Client: The target is the response regulatory domain of the Schizosaccharomyces pombe serine/threonine-protein kinase ppk18.

Target sequence: KALICVSKLNLFSELIKLLKSYKFQVSIVTDEDKMLRTLMADEKFSIIFLQLDLTRVSGVSILKIVRSSNCANRNTPAIALTPTRIDINAAIPRMFDGRLYLPINAFLLRGYIARLC

Starting minibinder: NPEHTILGHFITQMRELGQENPQRARLARWILDGSDEPLTGAEKVALERMLAEVRRRAAERAAQ

Here is the predicted structure of the unmutated complex.
């Protein structure tokens, strides 16, 4: 079971397609308040894909809240999503277990799944 | 929409708690600004207590 937290779903349709082809159940959340509520609830995900450049807060801040709280997803692997490799804050925050840029690199995604799930 | 206010409440309450002392101010900035700086064990405990208080206030607000 995978959770995708993104503000603009259409930019990440390839990610969704790939995860479904790998037989994941995919949950998608686009509302930043719902992202936090979903991650803080009792449902544990196998992996999270979280967009960094959200509008009200950074994706880093959402993950910090989750990782600092007593919840089922406190230790769930998290992959940062950014729209471009050049985007930058030059370093992806160390709280994340990996990173993906657009266009989605299927080999990199498969590697994260194999290693982290 | 009640879901739309959850994050706003967290932001506001973290900022309010941050006004109580310098350690809380640092922790509020850390969680809200996206810094990658690691926290000490004592800071992690303090942050967990701040977040628990934010959640407690949110529950009180929702019950009203």
């Amino acid at each position: 079971k995978a959770l995708i937290c993104v503000s603009k779903l259409n930019l990440f349709s390839e990610l969704i397609k790939l995860l479904k082809s790998y037989k994941f159940q995919v949950s998608i959340v686009t509302d930043e308040d719902k992202m936090l509520r979903t991650l803080m609830a009792d449902e544990k995900f196998s992996i999270i894909f979280l967009q960094l450049d959200l509008t009200r807060v950074s994706g880093v801040s959402i993950l910090k809240i989750v990782r600092s709280s007593n919840c089922a997803n406190r230790n769930t692997p998290a992959i940062a999503l950014t729209p471009t490799r050049i985007d930058i804050n030059a370093a992806i925050p160390r709280m994340f277990d990996g990173r993906l840029y657009l266009p989605i690199n299927a080999f990199l995604l498969r590697g994260y799944i194999a290693r982290l799930c | 929409n009640p879901e739309h206010t959850i994050l706003g409440h967290f932001i506001t309450q973290m900022r309010e708690l941050g006004q109580e002392n310098p350690q809380r101010a640092r922790l509020a900035r850390w969680i809200l600004d996206g810094s990658d700086e690691p926290l000490t064990g004592a800071e992690k405990v303090a942050l967990e207590r701040m977040l628990a208080e934010v959640r407690r206030r949110a529950a009180e607000r929702a019950a009203q």

Consultant: All structures and binding outcomes here are computed predictions, not measurements.

Client: What happens with asparagine in place of the binder's Leu7 and glutamate in place of its Ile31?

Consultant: Predicted binding is far weaker. Leu7, in helix 1, rests against target Glu32, Asp33, Arg56 and Val57, while Ile31, in helix 2, meets target Lys64 and Ile65. The variant has no reliable placement, probably from losing nonpolar packing, though either change could be responsible.

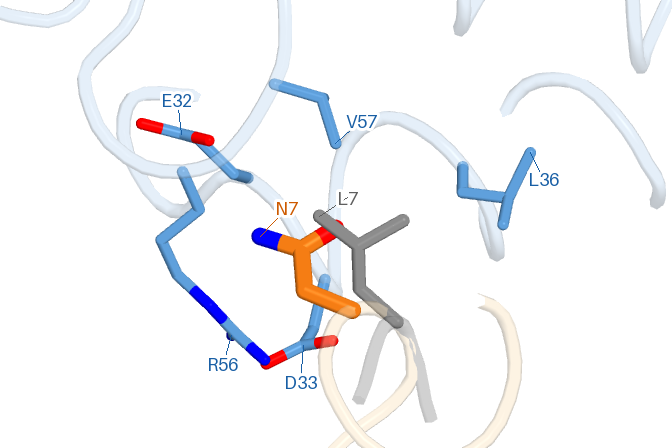
Asparagine (orange) in place of Leu7 (gray), overlaid on the earlier pose, with target Glu32, Asp33, Leu36, Arg56 and Val57 (blue). Each close-up shows one of several predicted models, with close polar atoms joined by dashes; the text follows the consensus of the predictions, so the two can differ.

Client: And isoleucine in place of Phe10, with aspartate in place of Ser35?

Consultant: This variant ranks higher, and both changes carry forward. Position 10, in helix 1, still touches target Ile65, and loop position 35 keeps its backbone hydrogen bond to target Lys64. Binder Leu7 gains contact with target Leu36, which may help, but neither change can be credited alone.

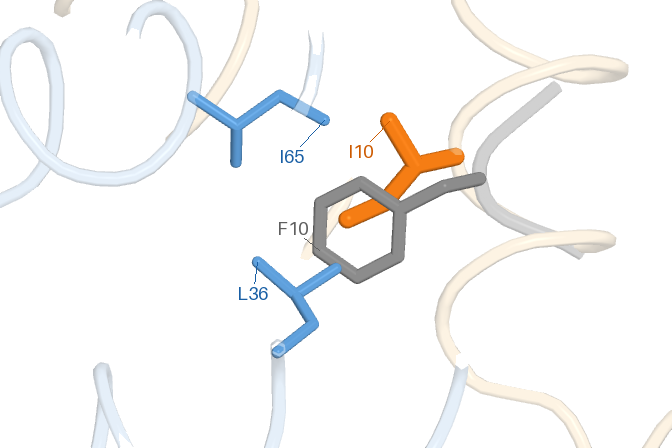
Isoleucine in place of Phe10, with target Leu36 and Ile65.

Client: What about arginine in place of Leu7?

Consultant: It is a far poorer predicted binder. Leucine's contacts, including target Leu36 and Val57, give way to an uncertain placement. A long, charged side chain seems ill suited to that nonpolar patch.

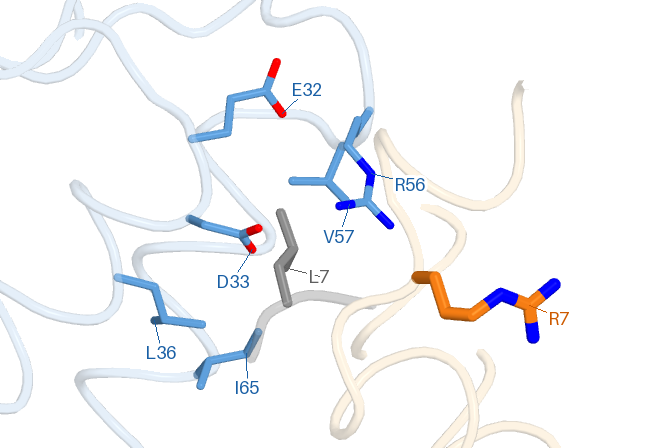
Arginine in place of Leu7, overlaid on the earlier pose, with target Glu32, Asp33, Leu36 and Val57.

Client: Aspartate in place of Leu7, plus tyrosine in place of Arg55?

Consultant: A large predicted loss, with no dependable complex. Arg55, in helix 3, otherwise lies against target Met40. Aspartate near the acidic target Glu32 and Asp33 is a likely problem, although tyrosine may contribute.

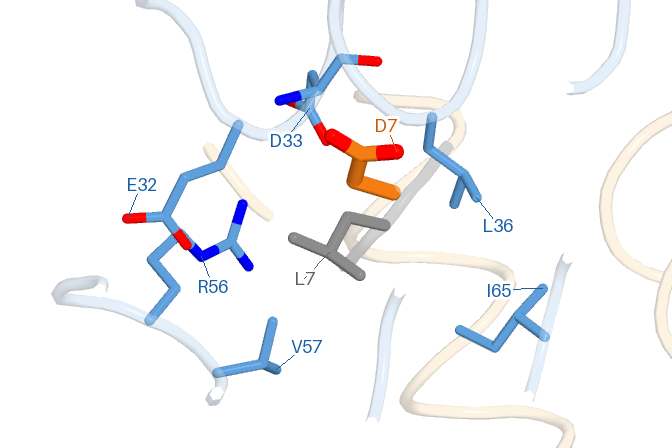
Aspartate in place of Leu7, overlaid on the earlier pose, with target Glu32, Asp33, Leu36 and Val57.

Client: How does valine in place of Gln13 fare?

Consultant: It outperforms in silico and joins the best design so far. Neither residue at this helix 1 position consistently touches the target, and some contacts disappear, including binder Ile10 against target Ile65. The contacts don't explain the gain.

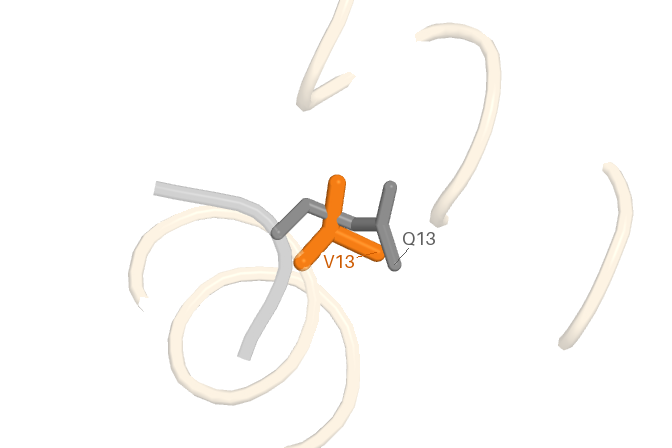
Valine in place of Gln13, with no target residue close enough to draw.

Client: Arginine in place of Glu48?

Consultant: Predicted binding is about the same, so glutamate stays. Its salt bridge from helix 3 to target Arg74 gives way to a faint contact with target Ser68, suggesting the bridge is dispensable.

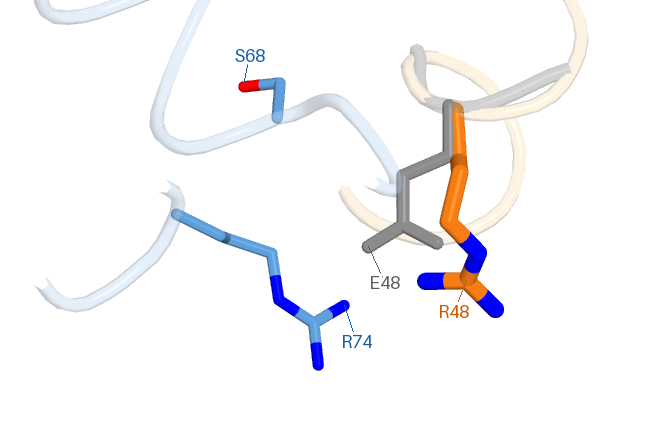
Arginine in place of Glu48, with target Ser68 and Arg74.

Client: And phenylalanine in place of Leu27?

Consultant: It ranks about level and isn't kept. Neither side chain steadily reaches the target from helix 2. Elsewhere, gains and losses may offset: binder Arg55 adds hydrogen bonds to the target backbone, while binder Ile31 loses contact with target Lys64.

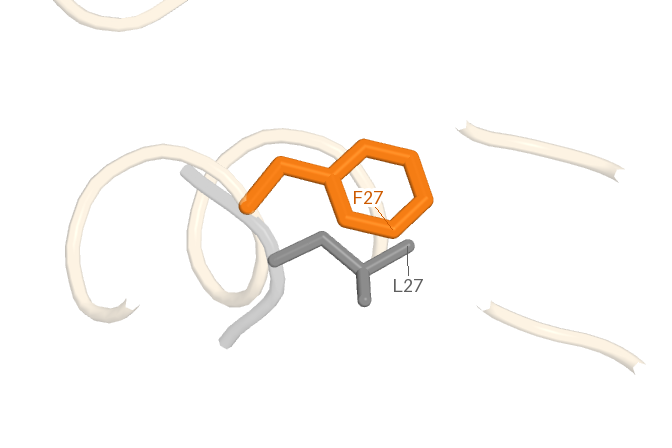
Phenylalanine in place of Leu27, with no target residue close enough to draw.

Client: What of histidine in place of Thr5, with glutamate in place of Trp30?

Consultant: The pair ranks far lower. Thr5, in a loop, hydrogen-bonds to target Asp33 and Arg56, and Trp30, in helix 2, lies against target Lys64 and Met95. The variant cannot be placed reliably, and either loss could matter.

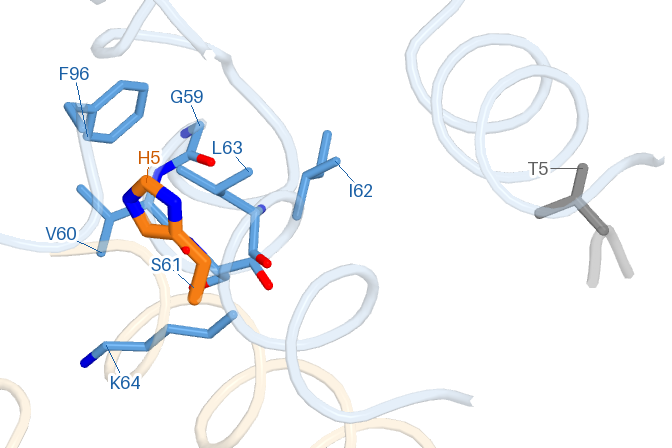
Histidine in place of Thr5, overlaid on the earlier pose, with target Gly59 through Lys64 and Phe96.

Client: Tyrosine in place of Gly8, and asparagine in place of Leu51?

Consultant: Predicted binding is much weaker. Position 8, in helix 1, only grazes target Arg56 either way. In helix 3, asparagine trades leucine's packing against target Ser68 for hydrogen bonds, which may not repay the cost of shedding water. Tyrosine's share is unknown.

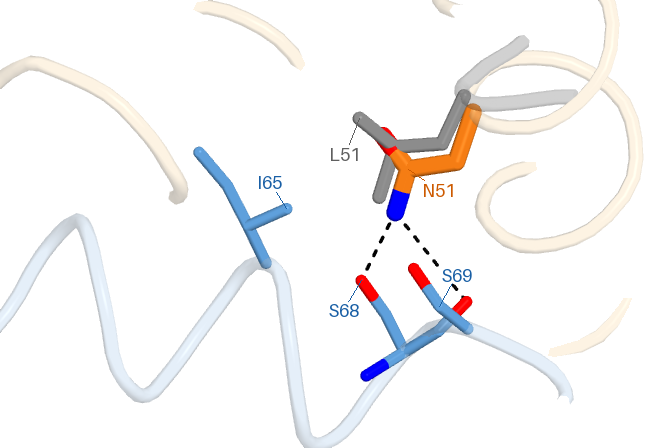
Asparagine in place of Leu51, with target Ile65, Ser68 and Ser69.

Client: And phenylalanine in place of Leu51?

Consultant: It underperforms badly in silico. The ring meets target Ile65 and Ser69 instead of Ser68. It is still nonpolar, so size and shape appear to matter here.

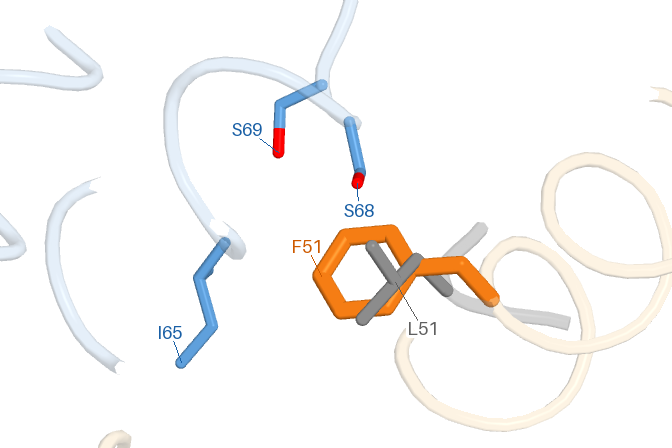
Phenylalanine in place of Leu51, with target Ile65, Ser68 and Ser69.

Client: How about glutamine in place of Leu7, with valine in place of Ile31?

Consultant: That is a much poorer predicted binder. Glutamine hydrogen-bonds to the backbone of target Glu32 and Leu36 but loses leucine's packing against the former. Valine keeps target Ile65 but loses Lys64. Added polarity, shorter reach or both could be responsible.

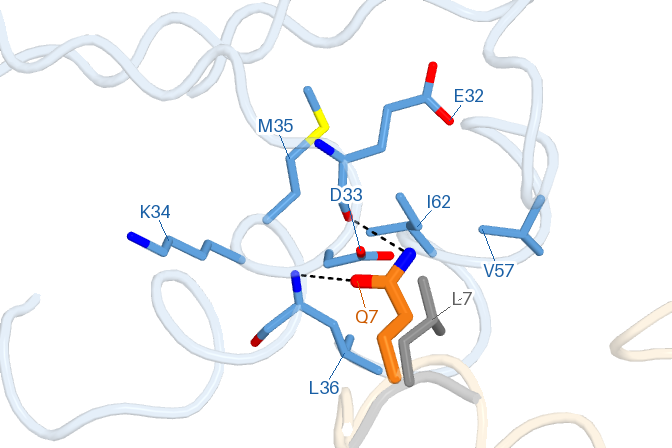
Glutamine in place of Leu7, with target Glu32, Asp33, Leu36 and Val57.

Client: Proline in place of Leu32, plus isoleucine in place of Arg55?

Consultant: The variant ranks lower. Binder position 32 only brushes target Ser61 either way, while isoleucine barely reaches target Met40, where arginine rests. That looser contact may be costly, or proline may strain helix 2.

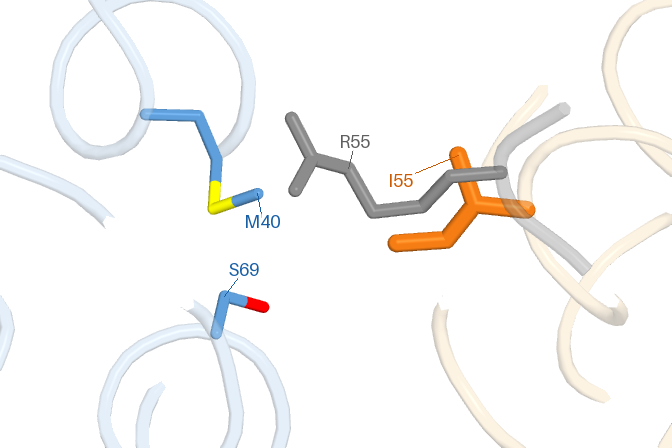
Isoleucine in place of Arg55, with target Met40 and Ser69.

Client: What about leucine in place of Ile6 and alanine in place of Leu51?

Consultant: The predicted loss is large. Position 6, in helix 1, keeps its backbone hydrogen bond to target Asp33 but loses contact with target Arg37. Alanine still meets target Ser68, with less surface to offer. Thinner packing at either site could explain it.

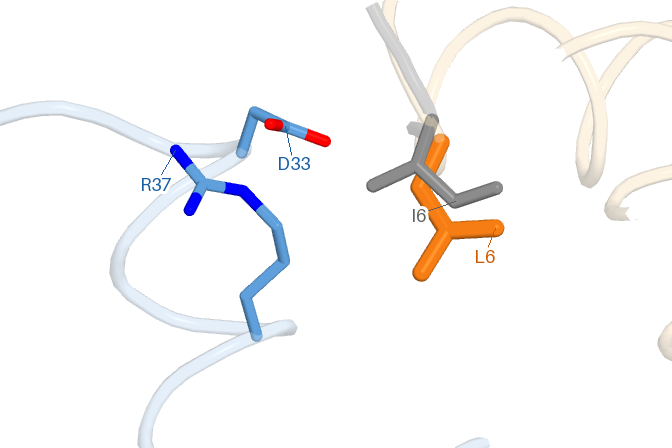
Leucine in place of Ile6, with target Asp33 and Arg37.

Client: And histidine in place of Thr5 alone?

Consultant: Predicted binding is essentially unchanged, and threonine stays. Histidine only skims target Asp33 and Arg56, so threonine's hydrogen bonds there look expendable. This points to glutamate in place of Trp30 as the likely cause of the earlier pair's loss.

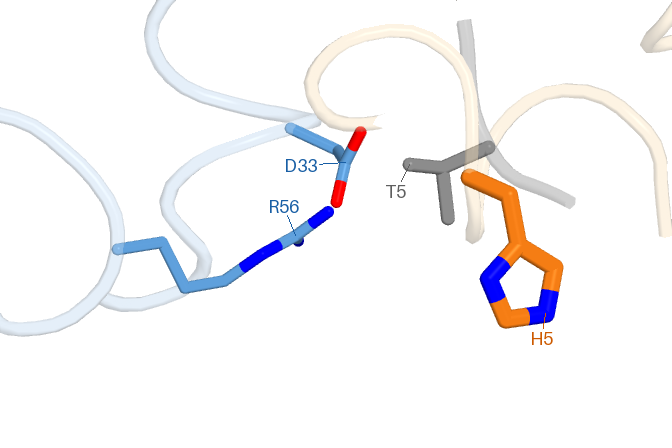
Histidine in place of Thr5, with target Asp33 and Arg56.

Client: Valine in place of Leu32, with proline in place of Asp35?

Consultant: This underperforms in silico. Valine gains a backbone hydrogen bond to target Ser61, and proline keeps aspartate's to target Lys64, so the contacts don't account for the drop.

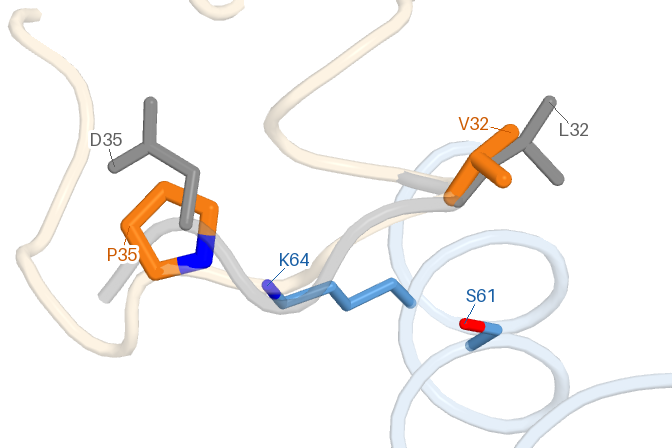
Proline in place of Asp35 and valine in place of Leu32, with target Ser61 and Lys64.

Client: What about phenylalanine in place of Ile6, with leucine in place of Ala62?

Consultant: Predicted binding is stronger, and both changes are kept. Phenylalanine retains isoleucine's contacts with target Asp33 and Arg37 and also reaches target Leu36. Binder position 62, in helix 3, has no consistent target contact either way. The ring's wider nonpolar coverage is a plausible reason, but no variant isolates it.

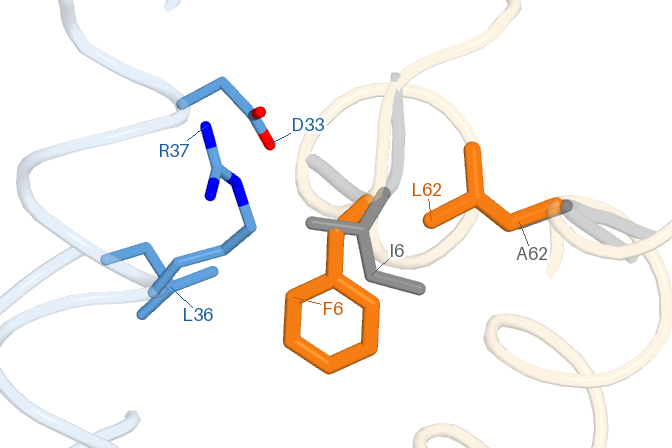
Phenylalanine in place of Ile6 and leucine in place of Ala62, with target Asp33, Leu36 and Arg37.

Client: Valine in place of Leu7, and serine in place of Asp35?

Consultant: That ranks far lower than the best design so far. Serine preserves the backbone hydrogen bond to target Lys64. Valine loses contact with target Glu32, and binder Ile11 loses target Val57. Leucine's length may matter alongside its nonpolar character, though serine could contribute.

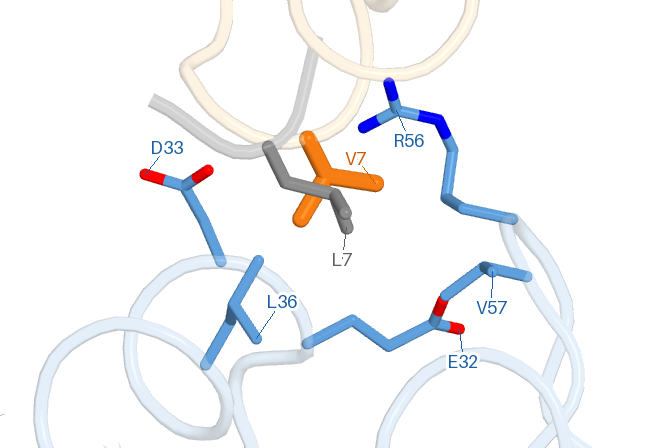
Valine in place of Leu7, with target Glu32, Asp33, Leu36 and Val57.

Client: And aspartate in place of Glu37?

Consultant: There is no clear predicted gain or loss, so glutamate stays. This binder loop residue hardly reaches target Arg94, and the shorter aspartate has no lasting contact, so little seems at stake.

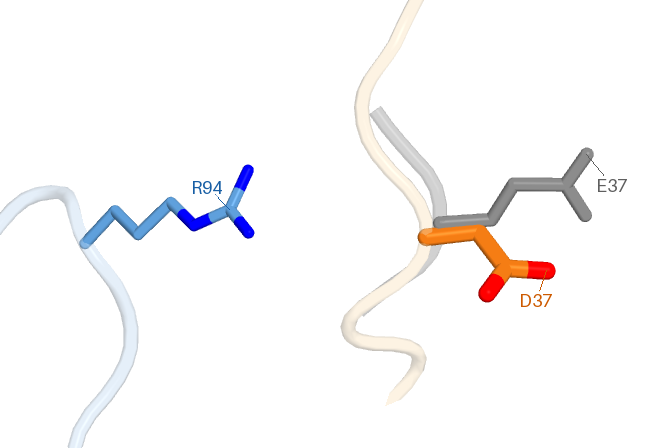
Aspartate in place of Glu37, with target Arg94.

Client: Which design is best overall?

Consultant: The one carrying Phe6, Ile10, Val13, Asp35 and Leu62. It is a far better predicted binder than the start, with a confidently modelled interface.

Its sequence: NPEHTFLGHIITVMRELGQENPQRARLARWILDGDDEPLTGAEKVALERMLAEVRRRAAERLAQ

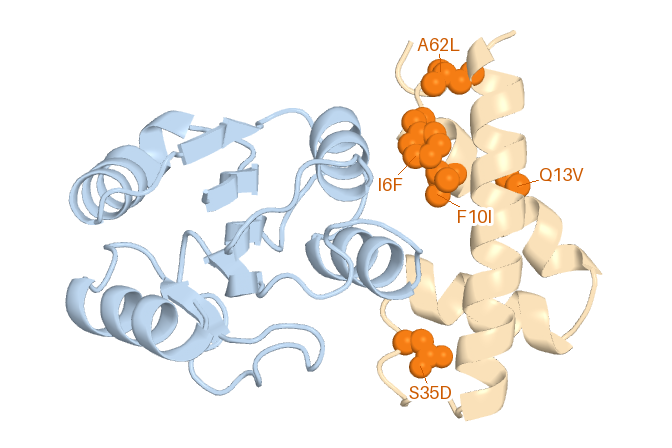
The final complex, with the target pale blue, the binder pale orange and side chains that differ from the start as orange spheres.

Client: What does this target want from a binder?

Consultant: The predictions favor well-fitted nonpolar side chains on all three helices. In helix 1, that means Leu7 against target Glu32, Asp33, Leu36 and Val57, probably helped by an aromatic at position 6. In helix 2, Trp30 and Ile31 cover target Lys64, Ile65 and Met95, with backbone hydrogen bonds to target Lys64 and Ser61. In helix 3, the medium-sized Leu51 suits target Ile65 and Ser68. Val13, and Ile10 together with Asp35, are also favored, for less evident reasons.

The predictions most clearly disfavor arginine at binder position 7 and phenylalanine at 51. Paired changes also caution against polar or smaller residues at 7, 31 and 51, glutamate at 30, and proline at 32 or 35. The polar contacts of binder Thr5 and Glu48 appear replaceable, and variants that trade nonpolar packing for new hydrogen bonds rank far lower.